The target is a bacterial acylphosphatase: MRRSGKGCCFIVKNSTTDALRVIVSGRVQGVAFRYATQEQAARLGLGGWVRNLPDGRVEAFFTGPKQALEEILAWCWSGPRLASVTKVEHEWRTAESAPGGFRITG

The starting antibody Fv, numbered sequentially along each chain: VH: QVQLQQSAAELARPGASVKMSCKASGYRFSLRSIHWIKQRPGQGLEWIGYILPLVDDIEYNQKFRDKTTLTADKSSSTAYMQLSSLTSEDSAVYYCARTDLKHGSLDYWGQGTLVTVSA VL: QAVVTQESALTTSPGETVTLTCRSSTGAVTEDNNANWVQEKPDHLFTGLIGGTSSRFPGVPARFSGSLIGDKAALTITGAQTEDEAIYFCALRYDRRTVFGGGTKLTVL

The predicted pose of the binder on its target:
Amino acid sequence: MRRSGKGCCFIVKNSTTDALRVIVSGRVQGVAFRYATQEQAARLGLGGWVRNLPDGRVEAFFTGPKQALEEILAWCWSGPRLASVTKVEHEWRTAESAPGGFRITG
Amino acid sequence: QVQLQQSAAELARPGASVKMSCKASGYRFSLRSIHWIKQRPGQGLEWIGYILPLVDDIEYNQKFRDKTTLTADKSSSTAYMQLSSLTSEDSAVYYCARTDLKHGSLDYWGQGTLVTVSA
Amino acid sequence: QAVVTQESALTTSPGETVTLTCRSSTGAVTEDNNANWVQEKPDHLFTGLIGGTSSRFPGVPARFSGSLIGDKAALTITGAQTEDEAIYFCALRYDRRTVFGGGTKLTVL
């Protein structure tokens, strides 16, 4: 947001960022997947959240630079050692930038 | 244009080792797994294993675990497979293949590397 | 260990619809097995056709489709053409490992 004129009048506008919603299928709950996701998101400087779904899948939402989002998407195929990932569904989105890190929500 | 270019044919003696390469181009190498597959003459396909270069995640078929070593060099976009303690049963064509991003399925294949083990 | 079974050979004619199947020894094939269909043409030319049971890779002709039929994965070629004469492999995922079927030789006469 750019200021105009000689007077001090500015509008603070929420910026947007790239975002990625991911759903991971397989043996992915009870294997520390959410903790591993949080560690990877922190390493890559990504915001967002991860949670277990009632049907046994893991859902995550990542915000940040597109290159880092591509890396976490590829990492989801690996997961932690005990996981066995069979599918990674993803959807590119945009989101408002907000302060905060990456958290486990469920 | 996605391409997997494999190294030239190898002629080796029993007991030796060979290391073959699979050079990727046309995509971001570290983000896709590379799988290795064996085909003996007149026979079907045997899955050997994969490597995801981003984090060096490796999985082997148990049959090949003591036979093979998978590595990757991200700086050259090249995956490697080393075969050790060669026997005549290792004579085959070996393929690398890349996974697609959505399903982890094998979409692009290299042209194969022929390994011949003879006394 | 899992065994993946395919028809050894099938014969069809140009314009006909043919279905190749892929069976798992461990039970019904599901979406979690990530059925993957690959075509082998002469001189060891391998091309992926279908991944994730039913997703056609870019550039693969629309006559190729993948599905689950009963307990099996299936590759259907609707309106077979002479250049479809090839060997077709299915691959199924179990945990972190992949198992190939024996391949189906398709003849188009």
């Amino acid at each position: 947001m750019r200021r105009s004129g000689k007077g001090c009048c500015f509008i603070v506008k929420n910026s947007t960022t790239d975002a990625l919603r991911v759903i991971v299928s397989g043996r992915v709950q009870g294997v520390a997947f959410r903790y591993a996701t949080q560690e990877q998101a922190a390493r890559l400087g990504l915001g967002g959240w991860v949670r277990n779904l009632p049907d046994g899948r893991v859902e995550a939402f990542f915000t940040g630079p597109k290159q880092a989002l591509e890396e976490i998407l590829a990492w989801c195929w690996s997961g932690p050692r005990l996981a066995s990932v069979t599918k990674v569904e993803h959807e590119w989105r945009t989101a408002e930038s907000a302060p905060g890190g990456f958290r486990i929500t469920g | 244009q996605v391409q997997l270019q494999q190294s030239a044919a190898e002629l080796a003696r029993p007991g030796a080792s060979v290391k073959m390469s699979c050079k990727a181009s046309g995509y971001r190498f570290s983000l896709r797994s590379i799988h290795w597959i064996k085909q003996r003459p007149g026979q079907g396909l045997e899955w050997i294993g994969y490597i995801l270069p981003l984090v060096d995640d490796i999985e082997y078929n148990q049959k090949f675990r003591d036979k093979t070593t998978l590595t990757a060099d991200k700086s050259s976009s090249t995956a490697y497979m080393q075969l050790s303690s060669l026997t005549s049963e290792d004579s085959a064509v070996y393929y690398c293949a890349r996974t697609d991003l959505k399903h982890g399925s094998l979409d692009y294949w290299g042209q194969g590397t022929l390994v011949t083990v003879s006394a | 260990q899992a065994v993946v079974t395919q028809e050894s050979a099938l014969t069809t004619s140009p314009g006909e619809t043919v279905t190749l199947t892929c069976r798992s020894s461990t039970g019904a094939v599901t979406e979690d097995n990530n059925a993957n269909w690959v075509q082998e043409k002469p001189d060891h030319l391998f091309t992926g056709l279908i991944g994730g049971t039913s997703s056609r890779f870019p550039g693969v002709p629309a006559r190729f489709s993948g599905s689950l039929i009963g307990d099996k994965a299936a590759l259907t070629i609707t309106g077979a053409q002479t250049e479809d004469e090839a060997i077709y492999f299915c691959a199924l995922r179990y945990d972190r490992r992949t198992v190939f079927g024996g391949g189906t030789k398709l003849t188009v006469l």

The site covers a helical stretch of the target from Gln67 to Ser78, the loop from Ala83 to Val85, and a strand carrying Thr86, Val88 and His90. Initially the heavy chain meets the helical stretch, while light-chain CDR-L3 reaches the loop and strand. All structures and outcomes here are computed predictions, judged at the interface, rather than measurements. Each mutant is compared with the reference, the best design so far.

What happens when we change heavy-chain Gly104 to Arg?

Prediction: The mutant comes out behind. In CDR-H3, glycine only grazes target Trp77, whereas arginine rests against it, and heavy-chain Leu101 gains contact with target Glu70. However, heavy-chain Arg28 loses its salt bridge to Glu70, which may outweigh those gains.

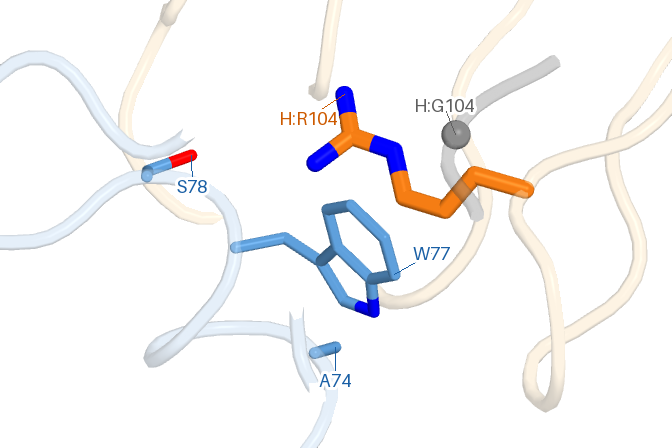
Heavy-chain Gly104 to Arg near target Trp77, with the old side chain gray, the new one orange and target residues blue. In every panel, a dashed line is a polar contact in that particular model; the text goes by what most predictions agree on, which may be fewer bonds.

What about heavy-chain Arg28 to Leu, in CDR-H1?

Prediction: It falls far behind, with no reliable placement on the target. Arginine lies against target Gln67 and forms salt bridges with Glu70 and Glu71. Leucine cannot pair with these acids, suggesting that the positive charge anchors this end of the interface.

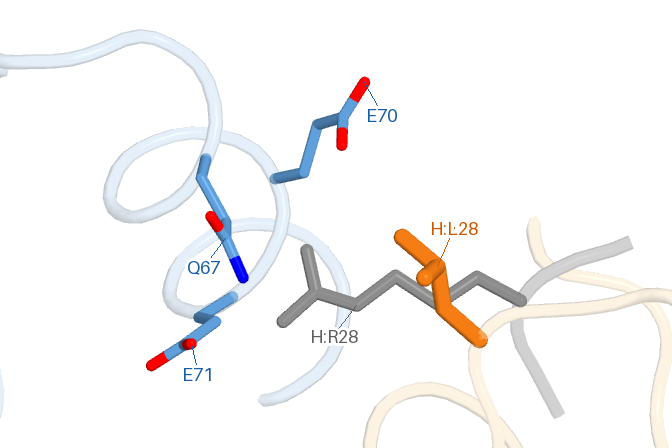
Heavy-chain Arg28 to Leu beside target Gln67, Glu70 and Glu71.

Suppose we combine heavy-chain Gly104 to Val with light-chain Arg93 to Gly?

Prediction: The pair comes out far behind, and its position is uncertain. Glycine cannot replace the hydrogen bond from Arg93 to the target Thr86 backbone, and branched valine may crowd the loop near target Trp77. Either could be responsible.

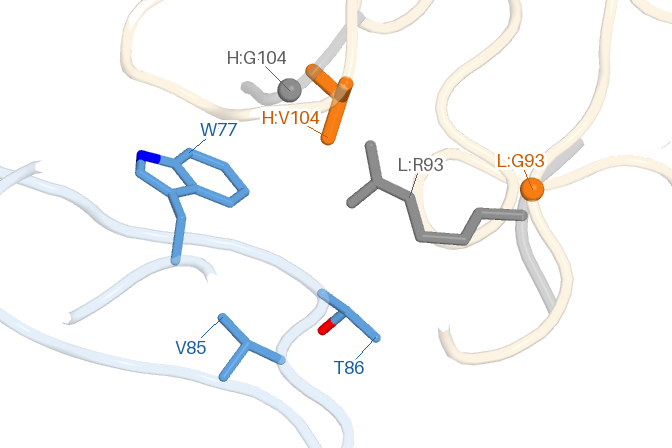
Light-chain Arg93 to Gly and heavy-chain Gly104 to Val, with target Trp77, Val85 and Thr86.

How do heavy-chain Ser30 to Ala and light-chain Arg96 to Lys fare together?

Prediction: They come out ahead and form the new reference. Position 30, in CDR-H1, has no lasting target contact either way. Arg96 hydrogen-bonds to the backbone of target Ser78 and Ala83 and leans on Ser84, while lysine keeps the charge but only brushes Ser84 and Val85. These contacts do not explain the gain, and neither substitution is tested alone.

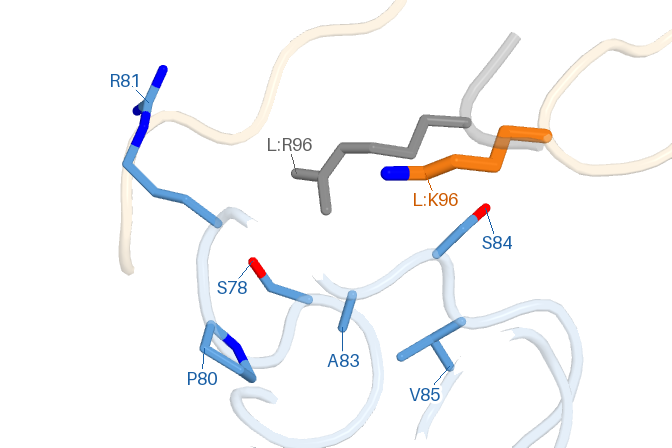
Light-chain Arg96 to Lys near target Ser78, Ala83, Ser84 and Val85.

What follows from heavy-chain Leu31 to Tyr plus heavy-chain Gly104 to Ser?

Prediction: This mutant lands far behind, without a dependable pose. In CDR-H1, Leu31 fits against target Glu70, Glu71 and Ala74, where tyrosine may be too bulky. The serine near target Trp77 could also contribute.

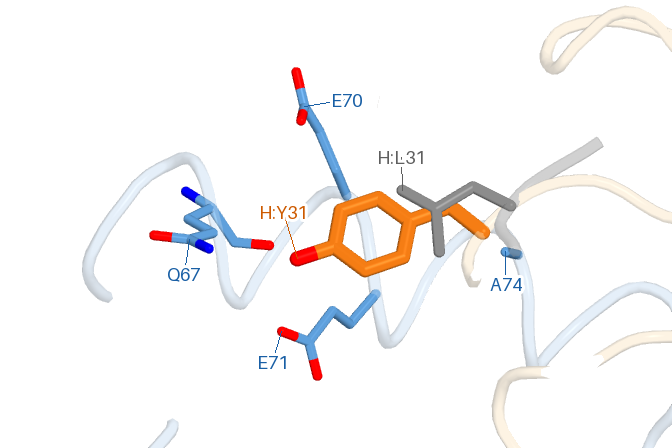
Heavy-chain Leu31 to Tyr beside target Glu70, Glu71 and Ala74.

And if we change heavy-chain Leu52 to Asn, in CDR-H2?

Prediction: The mutant comes out behind. Leucine lightly touches target Ala74 and Ser78, and asparagine makes a hydrogen bond to Ser78. Perhaps that bond does not repay the cost of drawing a polar amide out of water.

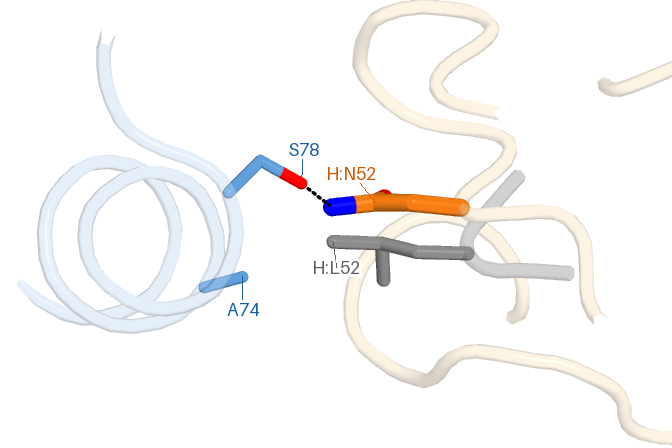
Heavy-chain Leu52 to Asn near target Ala74 and Ser78.

Where do heavy-chain Asp57 to Thr and heavy-chain Lys102 to Thr leave us?

Prediction: About level, so the reference stays. In CDR-H2, Thr57 keeps the hydrogen bond to target Ser78 but loses the packing. In CDR-H3, position 102 trades target His90 for contact with Lys87 and a backbone-to-backbone hydrogen bond with Val88. Neighbouring residues gain contacts along the target's loop and strand, but heavy-chain Leu101 leaves target Leu73, so the changes may cancel.

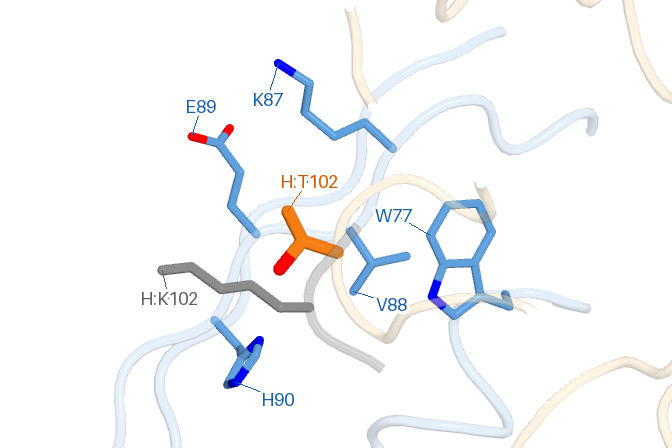
Heavy-chain Lys102 to Thr near target Lys87, Val88 and His90.

What does heavy-chain Leu31 to Met do?

Prediction: It puts the design far behind. Methionine still meets target Glu71 and Ala74, but loses leucine's contact with Glu70. Both side chains are nonpolar, so leucine's branched shape probably matters here.

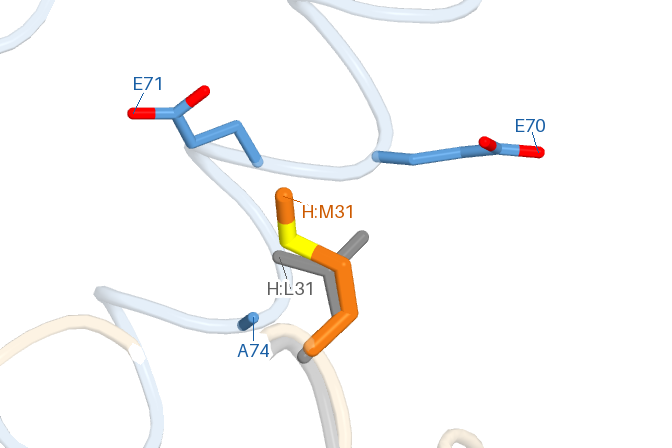
Heavy-chain Leu31 to Met beside target Glu70, Glu71 and Ala74.

What if heavy-chain Ser33 to Phe accompanies heavy-chain Gly104 to Arg?

Prediction: The mutant comes out ahead, and both substitutions are carried forward. Ser33, in CDR-H1, has no lasting contact, and Gly104 only skims target Trp77; now both new side chains press against that tryptophan, whose broad ring suits aromatic and cationic partners. Light-chain Lys96 gains a hydrogen bond to the target Arg81 backbone, while heavy-chain Leu54 leaves target Ala74. Since Arg104 alone falls behind in the starting design, the gain may depend on Phe33 or on the combination.

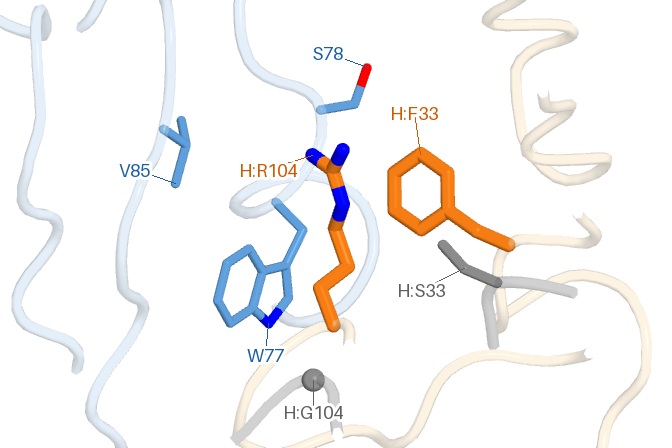
Heavy-chain Ser33 to Phe and Gly104 to Arg, with target Trp77, Ser78 and Val85.

How about heavy-chain Lys102 to Asp with light-chain Asn33 to His?

Prediction: Together they come out behind. Position 102 still only brushes target Trp77 and Val88, now adding His90, and light-chain position 33, in CDR-L1, makes no lasting contact either way. The charge reversal may be unfavourable, but the contacts give no clear cause.

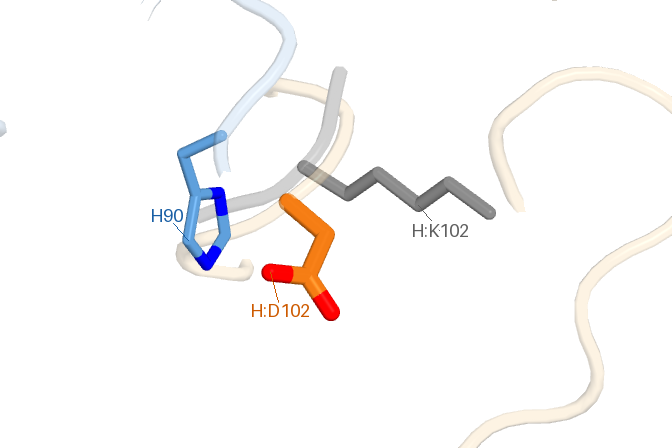
Heavy-chain Lys102 to Asp near target His90.

How does heavy-chain Leu52 to Asn behave in the present reference?

Prediction: It again comes out behind, and again replaces light contact with a hydrogen bond to target Ser78. Gains elsewhere include a salt bridge from light-chain Asp32 to target Lys87. But heavy-chain Arg28 loses its bridge to target Glu70, and heavy-chain Leu101 loses its hold on target Leu73 and Trp77, apparently a poor exchange.

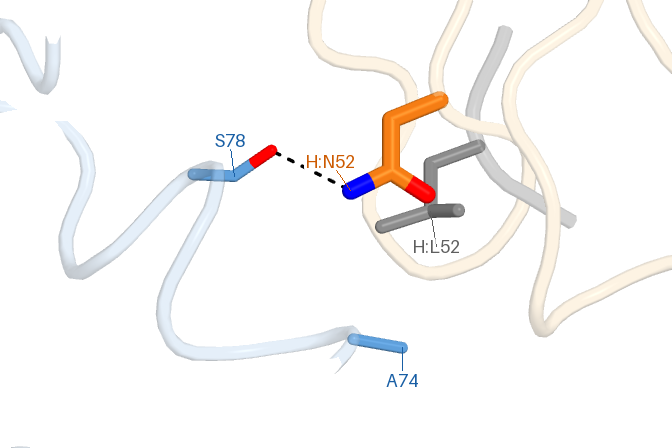
Heavy-chain Leu52 to Asn, with target Ala74 and Ser78.

What is the effect of light-chain Ser55 to Asn?

Prediction: The mutant runs about even and is not kept. Neither residue at this CDR-L2 position engages the target steadily. Heavy-chain Leu54 regains target Ala74, while light-chain Lys96 loses its bond to target Arg81.

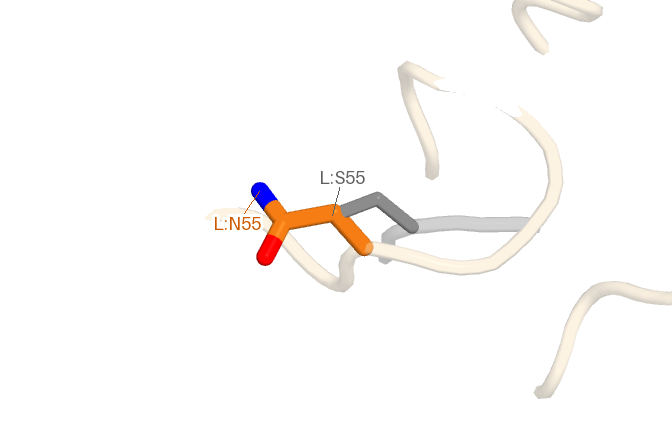
Light-chain Ser55 to Asn, with no target residue close enough to draw.

Suppose we change heavy-chain Leu101 to Val?

Prediction: This mutant comes out ahead and becomes the reference. Like leucine, valine nestles against target Leu73 and hydrogen-bonds through its backbone to Trp77. Heavy-chain Leu54 recovers target Ala74, although heavy-chain Arg28 loses its bridge to target Glu71. The shorter nonpolar side chain may let the surrounding loops settle more comfortably.

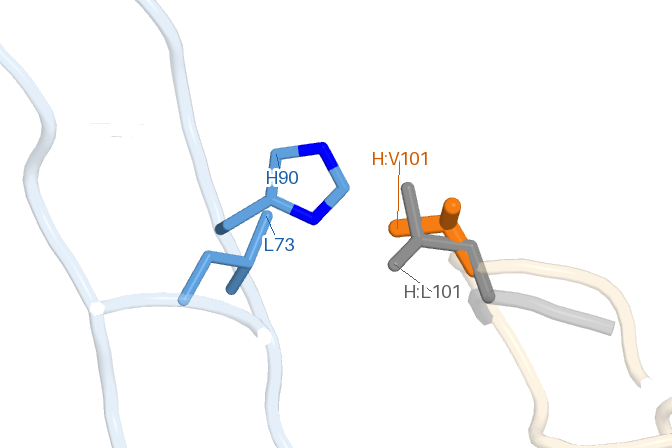
Heavy-chain Leu101 to Val near target Leu73 and His90.

What comes of heavy-chain Phe33 to Met?

Prediction: The design slips behind. Methionine does not maintain phenylalanine's contact with target Trp77. Hydrogen bonds also disappear between heavy-chain Val101 and Trp77, and between light-chain Lys96 and the target Ala83 backbone. The flat, rigid ring seems to steady the interface around it.

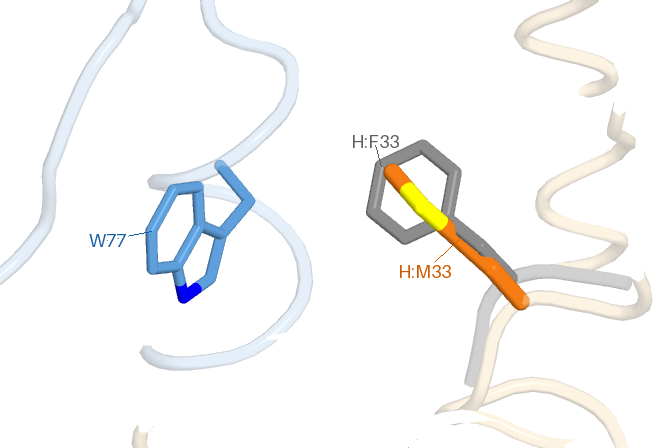
Heavy-chain Phe33 to Met beside target Trp77.

What happens with heavy-chain Leu52 to Arg and heavy-chain Lys102 to Gly?

Prediction: The mutant ends far behind, with no trustworthy arrangement of the complex. Both original residues touch the target only lightly. Arginine may be too long and polar beside target Ala74 and Ser78, or glycine may loosen CDR-H3; we cannot separate the two.

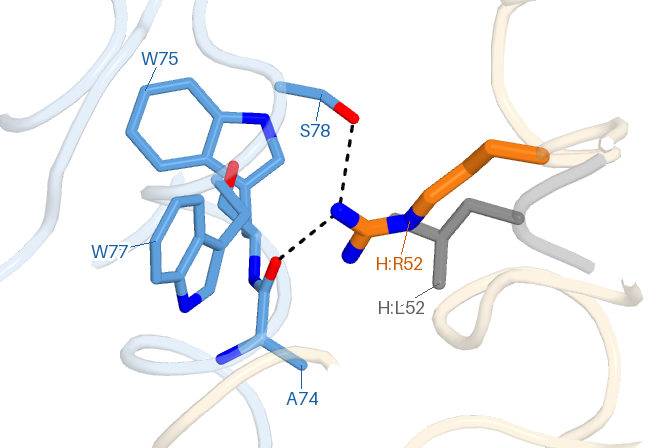
Heavy-chain Leu52 to Arg near target Ala74, Trp75, Trp77 and Ser78.

And heavy-chain Leu52 to Thr with heavy-chain Val55 to Ala?

Prediction: These also come out far behind. Thr52 grazes target Ser78 but no longer Ala74, while Ala55, like valine, skims Trp75 and Ser78. Between them, heavy-chain Leu54 loses target Ala74 and Trp75, and light-chain Lys96 also loses its bond to target Ala83. Despite gains elsewhere, shrinking both side chains may leave CDR-H2 poorly supported.

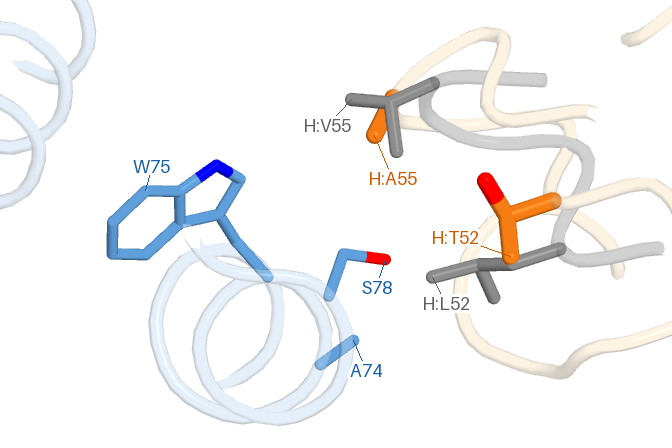
Heavy-chain Leu52 to Thr and Val55 to Ala, with target Ala74, Trp75 and Ser78.

How does light-chain Lys96 to Tyr fare?

Prediction: It drops far behind and cannot be placed with confidence. Lysine donates a hydrogen bond to the target Ala83 backbone. Arginine can do so too, which suggests that this loop suits a flexible, positive side chain better than a rigid ring.

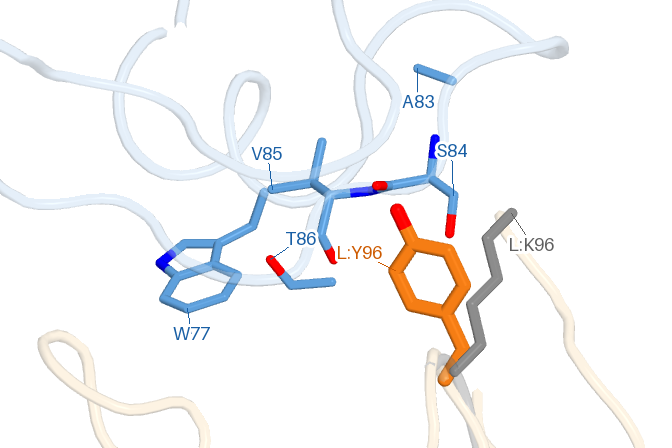
Light-chain Lys96 to Tyr, laid onto the earlier design's pose, near target Trp77, Ala83 and Ser84.

What if we pair heavy-chain Leu52 to Tyr with heavy-chain Val101 to Leu?

Prediction: The result is far behind. Tyrosine turns a glancing contact into packing against target Ser78 and a hydrogen bond to the Ala74 backbone, but heavy-chain Asp57 loses Ser78 altogether. Leu101 keeps the bond to target Trp77 while shifting from Leu73 to Ala74. Heavy-chain Arg28 regains its bridge to target Glu71, and light-chain Lys96 loses its bond to target Ala83. Leucine at 101 already trails valine, and tyrosine may add to the cost by displacing Asp57.

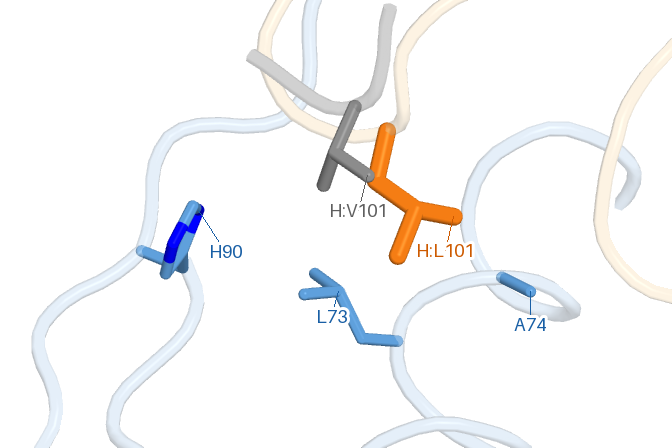
Heavy-chain Val101 to Leu near target Leu73, Ala74 and His90.

The best design overall carries heavy-chain Ser30 to Ala, Ser33 to Phe, Leu101 to Val and Gly104 to Arg, with light-chain Arg96 to Lys. It comes out far ahead of the start in the prediction, with a confidently modelled interface.

Its sequence is: VH: QVQLQQSAAELARPGASVKMSCKASGYRFALRFIHWIKQRPGQGLEWIGYILPLVDDIEYNQKFRDKTTLTADKSSSTAYMQLSSLTSEDSAVYYCARTDVKHRSLDYWGQGTLVTVSA VL: QAVVTQESALTTSPGETVTLTCRSSTGAVTEDNNANWVQEKPDHLFTGLIGGTSSRFPGVPARFSGSLIGDKAALTITGAQTEDEAIYFCALRYDKRTVFGGGTKLTVL

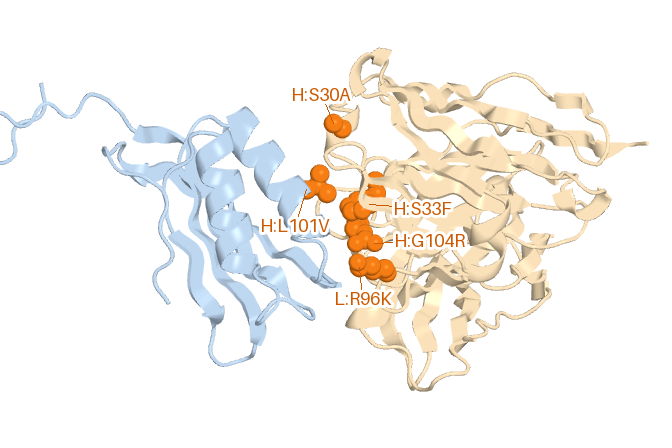
The final complex, with the target pale blue, the binder pale orange and the side chains that differ from the start as orange spheres.

So what does this target want? Along its helical stretch, the predictions favor positive heavy-chain Arg28 at target Glu70, branched Leu31 against Glu70, Glu71 and Ala74, and compact Val101 against Leu73. Target Trp77 is best served by aromatic heavy-chain Phe33 together with Arg104. In CDR-H2, the favored design keeps nonpolar Leu52, Leu54 and Val55, with Asp57 hydrogen-bonding to target Ser78. On the light chain, it keeps Arg93 and Lys96 as donors to the backbone of target Thr86 and Ala83, with Asp95 bonding to Ser84.

The predictions argue against removing the charge at heavy-chain 28, swapping methionine into heavy-chain 31 or 33, making heavy-chain 52 polar, or putting tyrosine at light-chain 96. A new hydrogen bond is worth judging by what happens to the contacts around it.